# Substitutions in a minibinder against a sporulation-control protein

The target is a sporulation-control protein from Bacillaceae.

Target sequence: MFSKLMCRFGIGATKIDLVLNKKEFRPGDVIKGEYELTGGRVEQKLKRIETDLLQYEDNRSSVLHQNTILSSSTMKANEQRTIHFSCRLSDAFPPSSEKVSYKFVTRLVFDDGVNSVDHDEFQILV

Starting binder sequence: NEPELPEHYGLNDPFWPPKEYRRYFRLNAREARKAKARGDPTALEDFELVRRRMLRMLRRAAKGDPELREVLEELEEKFEEVLEELQ

This is the structural model for those sequences.
Amino acid sequence: MFSKLMCRFGIGATKIDLVLNKKEFRPGDVIKGEYELTGGRVEQKLKRIETDLLQYEDNRSSVLHQNTILSSSTMKANEQRTIHFSCRLSDAFPPSSEKVSYKFVTRLVFDDGVNSVDHDEFQILV
Amino acid sequence: NEPELPEHYGLNDPFWPPKEYRRYFRLNAREARKAKARGDPTALEDFELVRRRMLRMLRRAAKGDPELREVLEELEEKFEEVLEELQ
Repeated sequence: MFSKLMCRFGIGATKIDLVLNKKEFRPGDVIKGEYELTGGRVEQKLKRIETDLLQYEDNRSSVLHQNTILSSSTMKANEQRTIHFSCRLSDAFPPSSEKVSYKFVTRLVFDDGVNSVDHDEFQILV
Repeated sequence: NEPELPEHYGLNDPFWPPKEYRRYFRLNAREARKAKARGDPTALEDFELVRRRMLRMLRRAAKGDPELREVLEELEEKFEEVLEELQ
């Protein structure tokens, strides 16, 4: 009773963290990493992981890439999981600067429609 | 209601090699079939979401890339087959 309601407000929920192998890349690199899932205080039923690659340019945002991983599984309290992540950068993406920045936004979606969210900034060097 | 990709970035660059598109297709098809087998009423809707998000990216990457064009044609057919199974 108490714990499931608290998870809807993010208290004691399963968390997701996208861990990149590094935070600085060159154009055309393959970004590699892992999704790290950490179970919360109660069992939760997962539906999917959604990942968007976002670019910000002069206060405008664009979605450059989208990935979806379906999960029809239950995440136990305090359980830990890792899932492989990769994404190739386009040669054409401009380098990071004061005007251009990049990040991944990752959403872990539960069967009740609530999300856990993670943000991971990275740089594209010249 | 998805944002459009910027046109100035060479929109046909692949984010995954052919084998990764195939791997994620198989992974998601397996999960959708398992969800249906357990009686999950949203299995079809979730798999439709996978198709939409993956093929949007693959169609752009396949422009001017014969190998990815073959993957696109293959996966378009396979998505349809699995969606029919999930009905």

Nothing here rests on binding measurements: every structure and outcome is a computed prediction.

## Trial 1: Asn28 to His

Changing Asn28 to His in the binder's first helix is predicted to weaken binding greatly. Asn28 hydrogen-bonds to the backbone of target Thr68 and Leu70 and rests against Leu70. With histidine, the binder cannot be placed reliably. A small amide suits exposed strand backbone, and the bulkier ring probably cannot match its geometry. The starting design remains the parent sequence.

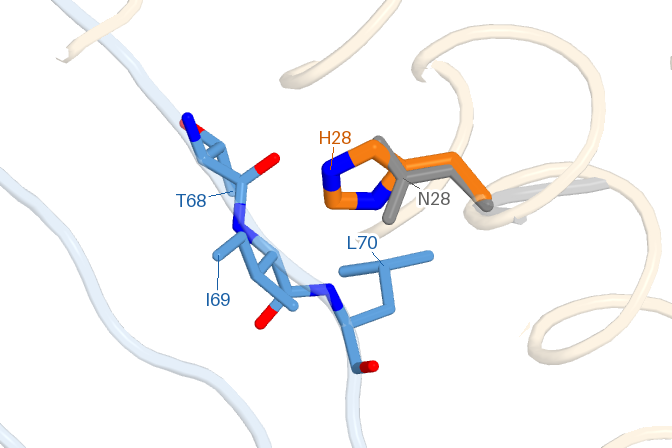
Binder Asn28 to His beside target Thr68, Ile69 and Leu70, with the old side chain gray, the new one orange and target residues blue. The close-ups each come from a single predicted structure, whose polar contacts are dashed; the text goes by what most predictions agree on, which may be fewer bonds.

## Trial 2: Trp16 to Lys, Arg53 to Ala

Trp16 to Lys, in the binder's N-terminal loop, and Arg53 to Ala, in its second helix, give a much poorer predicted binder. Trp16 lies against target Asn67 and hydrogen-bonds to the Ser86 backbone. Binder Arg53 forms a salt bridge with target Asp52 and hydrogen-bonds to Thr68 and the backbone of Thr51 and Asn67. Alanine cannot supply that network, but the modelled complex is unreliable and either substitution could be responsible.

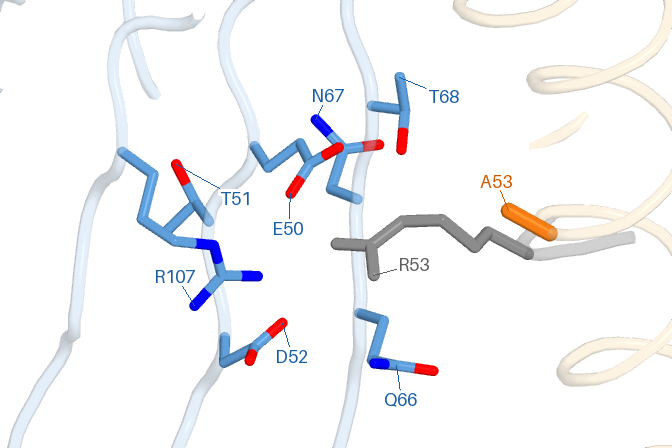
Binder Arg53 to Ala near target Thr51, Asp52, Asn67 and Thr68.

## Trial 3: Glu20 to Leu, Tyr24 to Phe, Ala32 to Gly

The first-helix substitutions Glu20 to Leu, Tyr24 to Phe and Ala32 to Gly are predicted to be strongly deleterious. Binder Tyr24 sits against target Ile69, while Glu20 only grazes target His84 and Ser86, and Ala32 grazes target Leu70. These modest contacts do not explain why the variant finds no convincing placement. Glycine may destabilize the helix, but its effect is not isolated.

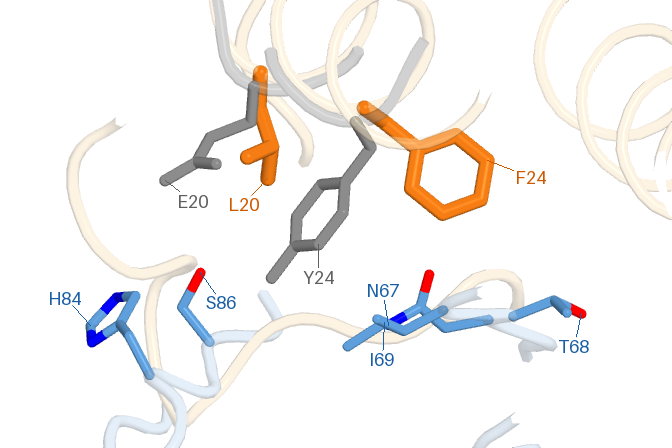
Binder Tyr24 to Phe and Glu20 to Leu near target Ile69, His84 and Ser86.

## Trial 4: Trp16 to Lys, Leu49 to Lys

Pairing Trp16 to Lys with Leu49 to Lys, in the second helix, is predicted to weaken binding sharply. Binder Leu49 leans on target Arg48, so a lysine there could introduce charge repulsion. The binder also loses the indole that meets target Asn67 and Ser86. The variant's position is uncertain, and these effects cannot be separated.

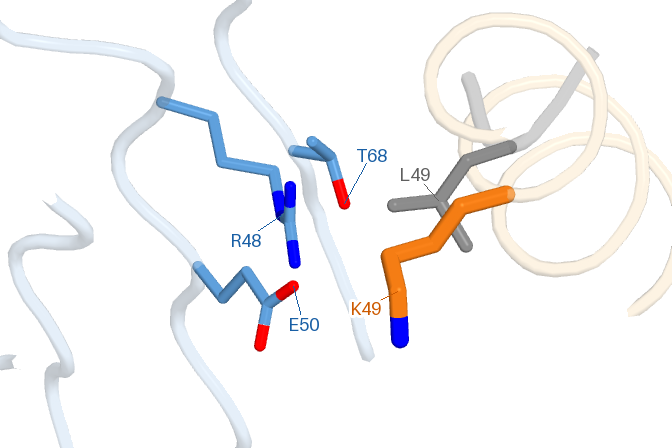
Binder Leu49 to Lys near target Arg48, Glu50 and Thr68.

## Trial 5: Asp13 to Asn

The loop substitution Asp13 to Asn is predicted to be neutral and is not kept. Binder Asp13 hydrogen-bonds to target Ser90, whereas asparagine only brushes it. Binder Arg53 also loses its bond to the target Thr51 backbone. Neither bond appears essential in this background.

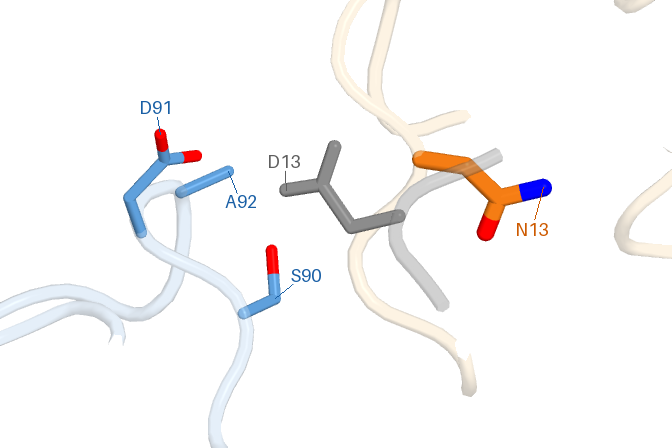
Binder Asp13 to Asn beside target Ser90, Asp91 and Ala92.

## Trial 6: Met57 to Leu

With Met57 to Leu in the second helix, the design is a far poorer predicted binder. Met57 nestles against target His65, and the leucine variant has no dependable placement. Both side chains are hydrophobic, so shape is the likely issue: methionine is longer, unbranched and more flexible.

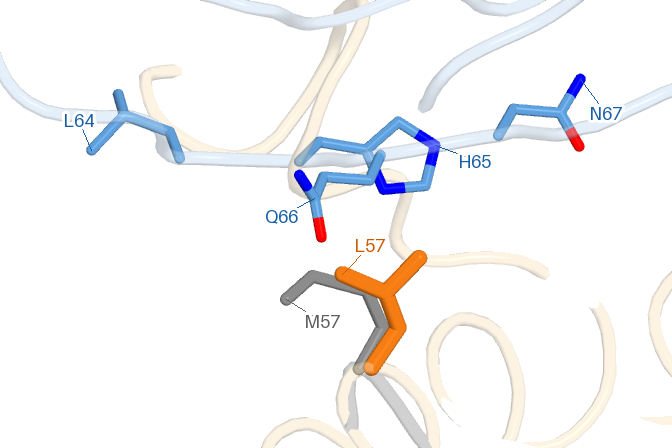
Binder Met57 to Leu beside target Leu64, His65 and Gln66.

## Trial 7: His8 to Arg, Glu31 to Asn, Arg53 to Tyr

Together, His8 to Arg, Glu31 to Asn and Arg53 to Tyr are predicted to be highly deleterious. His8, in the binder's loop, has no lasting target contact. Glu31, in its first helix, touches target Leu70 and hydrogen-bonds to the Ser72 backbone. The new contacts are uncertain, but tyrosine cannot replace the salt bridge to target Asp52, which may contribute.

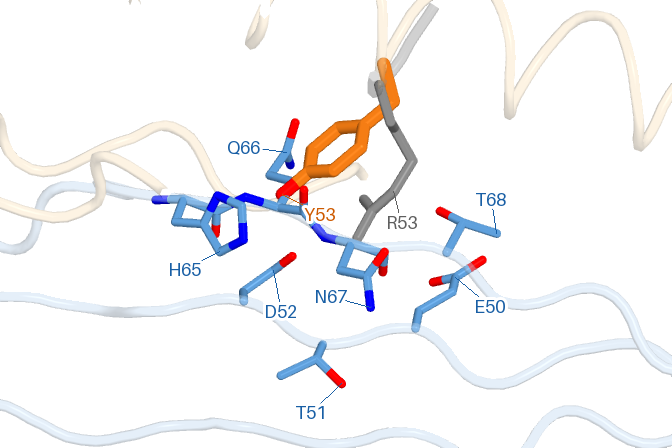
Binder Arg53 to Tyr near target Asp52, Gln66, Asn67 and Thr68.

## Trial 8: Gly10 to Lys, Arg53 to His

Gly10 to Lys with Arg53 to His yields a much poorer predicted binder. Gly10, in the binder's loop, skims target Ser90 and Ala92, and may permit a turn that lysine disfavors. Histidine is short and mostly uncharged, so it probably cannot span the target strands as arginine does. Without a trustworthy complex, both explanations remain open.

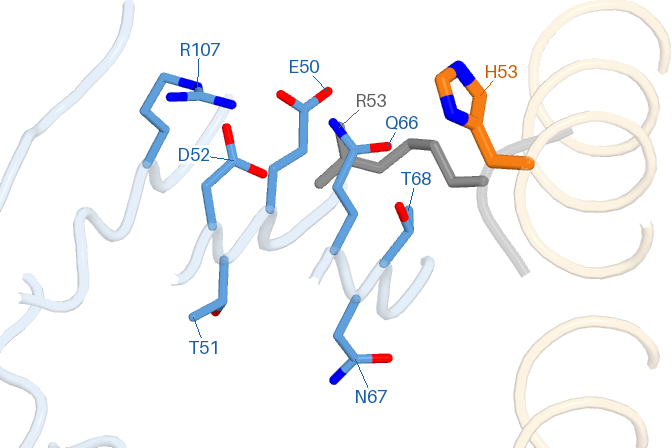
Binder Arg53 to His near target Thr51, Asp52, Asn67 and Thr68.

## Trial 9: Tyr9 to His, Tyr24 to Trp, Glu31 to Asp

Combining Tyr9 to His, Tyr24 to Trp and Glu31 to Asp is predicted to weaken binding severely. Tyr9, in the binder's loop, hydrogen-bonds to target Gln55 and Glu57 and lies against Phe93 and Pro94. Histidine and aspartate have less reach than the residues they replace, while tryptophan adds bulk near target Ile69. Any of these might account for the poorly defined complex.

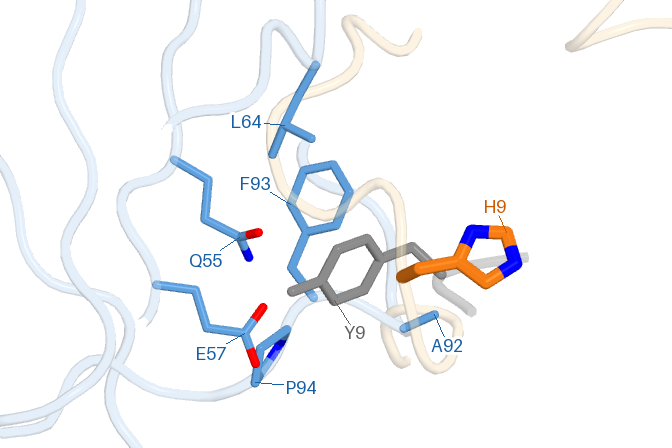
Binder Tyr9 to His near target Gln55, Glu57, Phe93 and Pro94.

## Trial 10: Tyr24 to Gln

With Tyr24 to Gln in the first helix, the design is a far better predicted binder and becomes the parent sequence. Tyrosine presses against target Ile69, whereas glutamine only brushes target Asn67 and Thr68. Elsewhere, binder Asp13 gains a salt bridge with target Arg88. Perhaps the rigid ring hinders the rest of the interface from settling, so that less contact here allows a better overall fit.

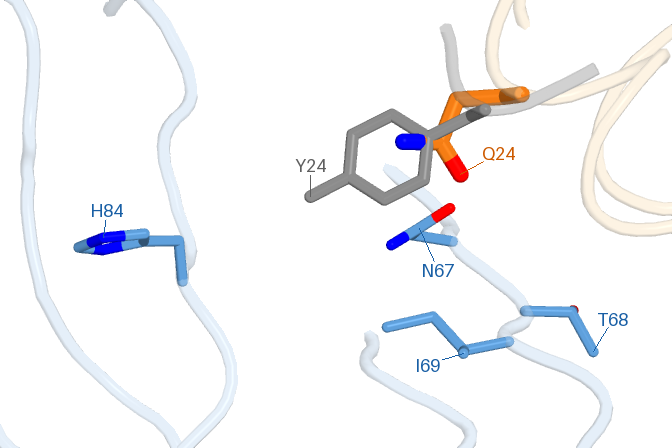
Binder Tyr24 to Gln beside target Asn67, Thr68 and Ile69.

## Trial 11: Ala35 to Ser, Asp46 to Ile, Arg60 to Trp

The helical substitutions Ala35 to Ser, Asp46 to Ile and Arg60 to Trp are predicted to be strongly deleterious. Binder Ala35 scarcely reaches target Ser72, and binder Arg60 has no consistent target partner. Asp46, however, forms salt bridges with target Lys47 and Arg48. Removing its charge from this basic patch is a plausible cause, though it is not tested alone and the variant's placement is doubtful.

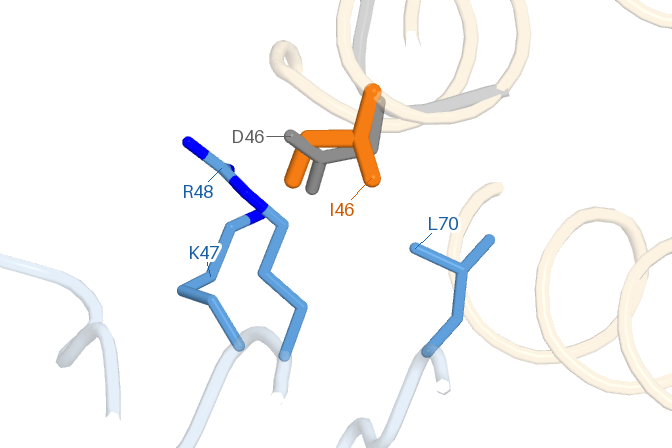
Binder Asp46 to Ile near target Lys47, Arg48 and Leu70.

## Trial 12: Thr42 to Glu

Thr42 to Glu, in the loop between the binder's helices, is predicted to weaken binding. A hydrogen bond to target Lys47 becomes a salt bridge, so the contacts alone do not explain the result. Ordering and desolvating a long, charged side chain may cost more than the pairing returns.

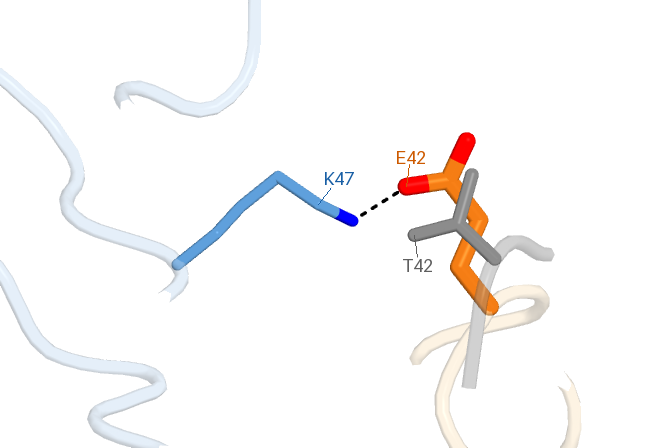
Binder Thr42 to Glu beside target Lys47.

## Trial 13: Pro6 to Gly, Asp13 to Asn

The loop substitutions Pro6 to Gly and Asp13 to Asn are predicted to strengthen binding, and both enter the parent sequence. Before the change, Pro6 has no stable target contact. Afterward, binder Gly6 and Glu4 form backbone hydrogen bonds with target Val63, plausibly because glycine offers flexibility and the backbone NH that proline lacks.

Binder Asn13 still touches target Ser90, giving up the salt bridge to Arg88 but removing a negative charge near Asp91. This substitution was neutral in trial 5, which hints at a role for glycine, but the background has since changed.

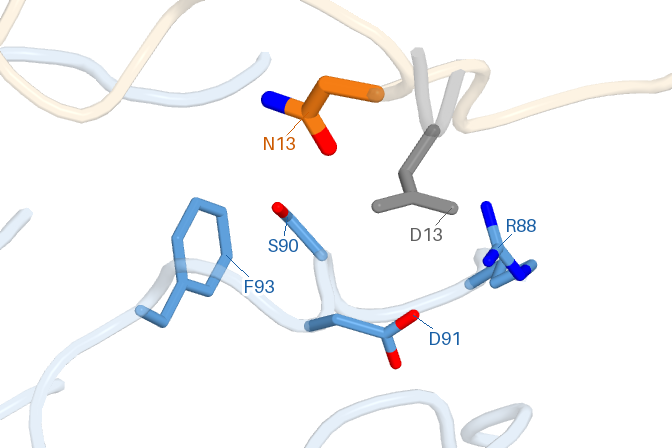
Binder Asp13 to Asn near target Arg88, Ser90 and Asp91.

## Trial 14: Phe15 to Leu, Gln24 to Phe

Phe15 to Leu and Gln24 to Phe make a much poorer predicted binder. Phe15, in the binder's loop, fits among target Leu53, Leu64, His65, Cys87 and Phe93, and its backbone pairs with that of target Arg88. Leucine may underfill this largely hydrophobic site, while Phe24 restores a ring where removing one helped. The complex is too uncertain to distinguish these possibilities.

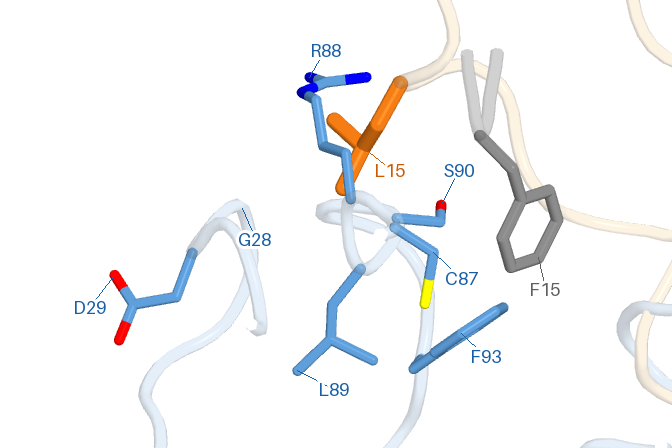
Binder Phe15 to Leu near target Cys87, Arg88 and Phe93.

## Trial 15: Glu4 to Phe, Arg38 to Gln, Arg53 to Ala

Introducing Glu4 to Phe, Arg38 to Gln and Arg53 to Ala is predicted to weaken binding greatly. Binder Glu4 pairs with the target Val63 backbone and forms an internal salt bridge with Arg60. Arg38, in the first helix, hydrogen-bonds to target Ser72. No credible placement emerges, as with every variant lacking binder Arg53. That pattern suggests its network matters, although other substitutions always accompany its loss.

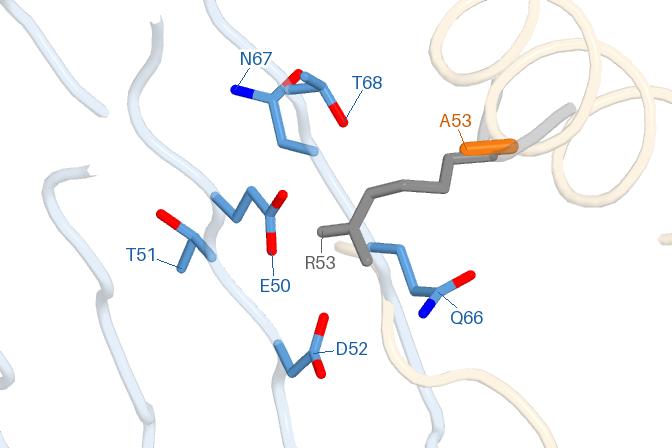
Binder Arg53 to Ala near target Glu50, Asp52, Gln66 and Thr68.

## Trial 16: Gln24 to Met, Ala35 to Asn, Arg56 to Glu

The helical substitutions Gln24 to Met, Ala35 to Asn and Arg56 to Glu are predicted to be beneficial, and all join the parent sequence. Met24 settles against target Ile69, which glutamine only grazed, offering hydrophobic contact without a rigid ring. Asn35 reaches further than alanine, hydrogen-bonding to the target Ser71 backbone and resting on Ser72. Binder position 56 remains only lightly in touch with target Gln66.

Elsewhere, binder Leu5 meets target Val63, binder Lys34 meets target Ser72, and binder Asn13 hydrogen-bonds to target Asp91, while binder Arg38 loses its bond to the Ser72 side chain. No single substitution can be credited.

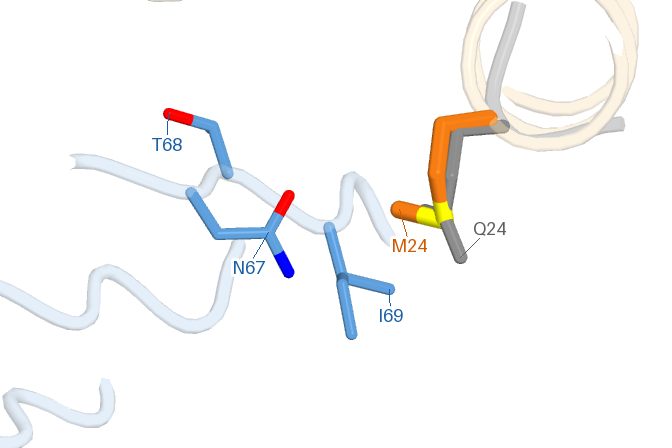
Binder Gln24 to Met beside target Asn67, Thr68 and Ile69.

## Trial 17: Phe15 to Tyr, Trp16 to Pro

The neighboring loop substitutions Phe15 to Tyr and Trp16 to Pro produce a far poorer predicted binder. Tyr15 keeps contact with target Leu64 but loses His65, Cys87, Phe93 and the backbone bond to Arg88. Pro16 touches target His65 but loses Asn67 and the bond to Ser86. The binder shifts, and its residues 3 to 5 release target Val63. The added hydroxyl may suit the hydrophobic site poorly, and proline may distort the loop.

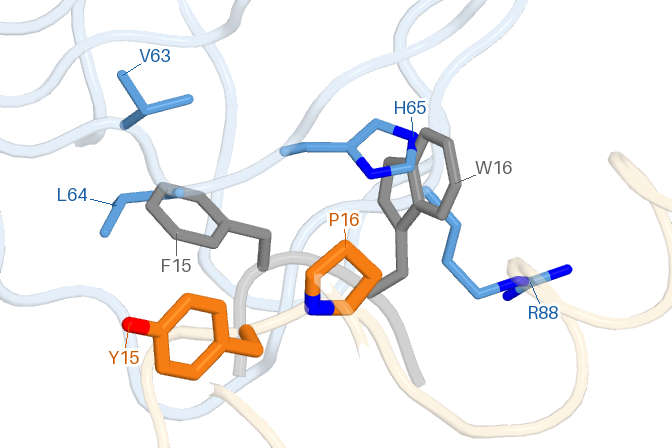
Binder Phe15 to Tyr and Trp16 to Pro near target Val63, Leu64, His65 and Arg88.

## What this target wants from a binder

The best design comes from trial 16 and is a far better predicted binder than the start, with a confidently modelled interface. It carries Pro6 to Gly, Asp13 to Asn, Tyr24 to Met, Ala35 to Asn and Arg56 to Glu.

Final binder sequence: NEPELGEHYGLNNPFWPPKEYRRMFRLNAREARKNKARGDPTALEDFELVRRRMLEMLRRAAKGDPELREVLEELEEKFEEVLEELQ

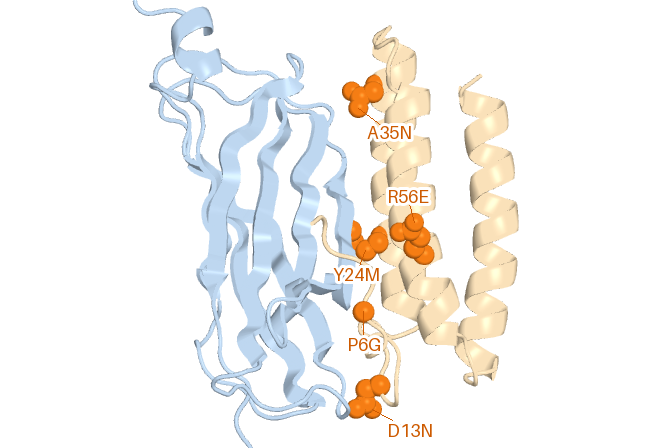
The final complex, with the target pale blue, the binder pale orange and side chains that differ from the start as orange spheres.

The predictions favor a binder that satisfies exposed target backbone and fits the hydrophobic surfaces beside it. Single substitutions give the clearest guidance: a small amide at binder position 28 for the target Thr68 and Leu70 backbone, methionine over leucine at 57 against target His65, and glutamine over tyrosine at 24. Methionine, also flexible and nonaromatic, occupies position 24 in the best design.

Combined substitutions give more tentative support to the rest. In the binder's loop, the predictions favor Gly6 for backbone pairing with target Val63, Phe15 for the site around target Leu64 and Phe93, and Trp16 for target Asn67 and Ser86. In the helices, they favor polar Glu31, Asn35 and Arg38 around target Ser71 and Ser72, acidic Asp46 facing target Lys47 and Arg48, and the long, basic Arg53 linking target Asp52 to the neighboring strand.

The predictions argue against aromatic rings at binder position 24, histidine at 28, leucine at 57 and joint replacement of Phe15 and Trp16. They also disfavor glutamate at 42, even though it adds a salt bridge.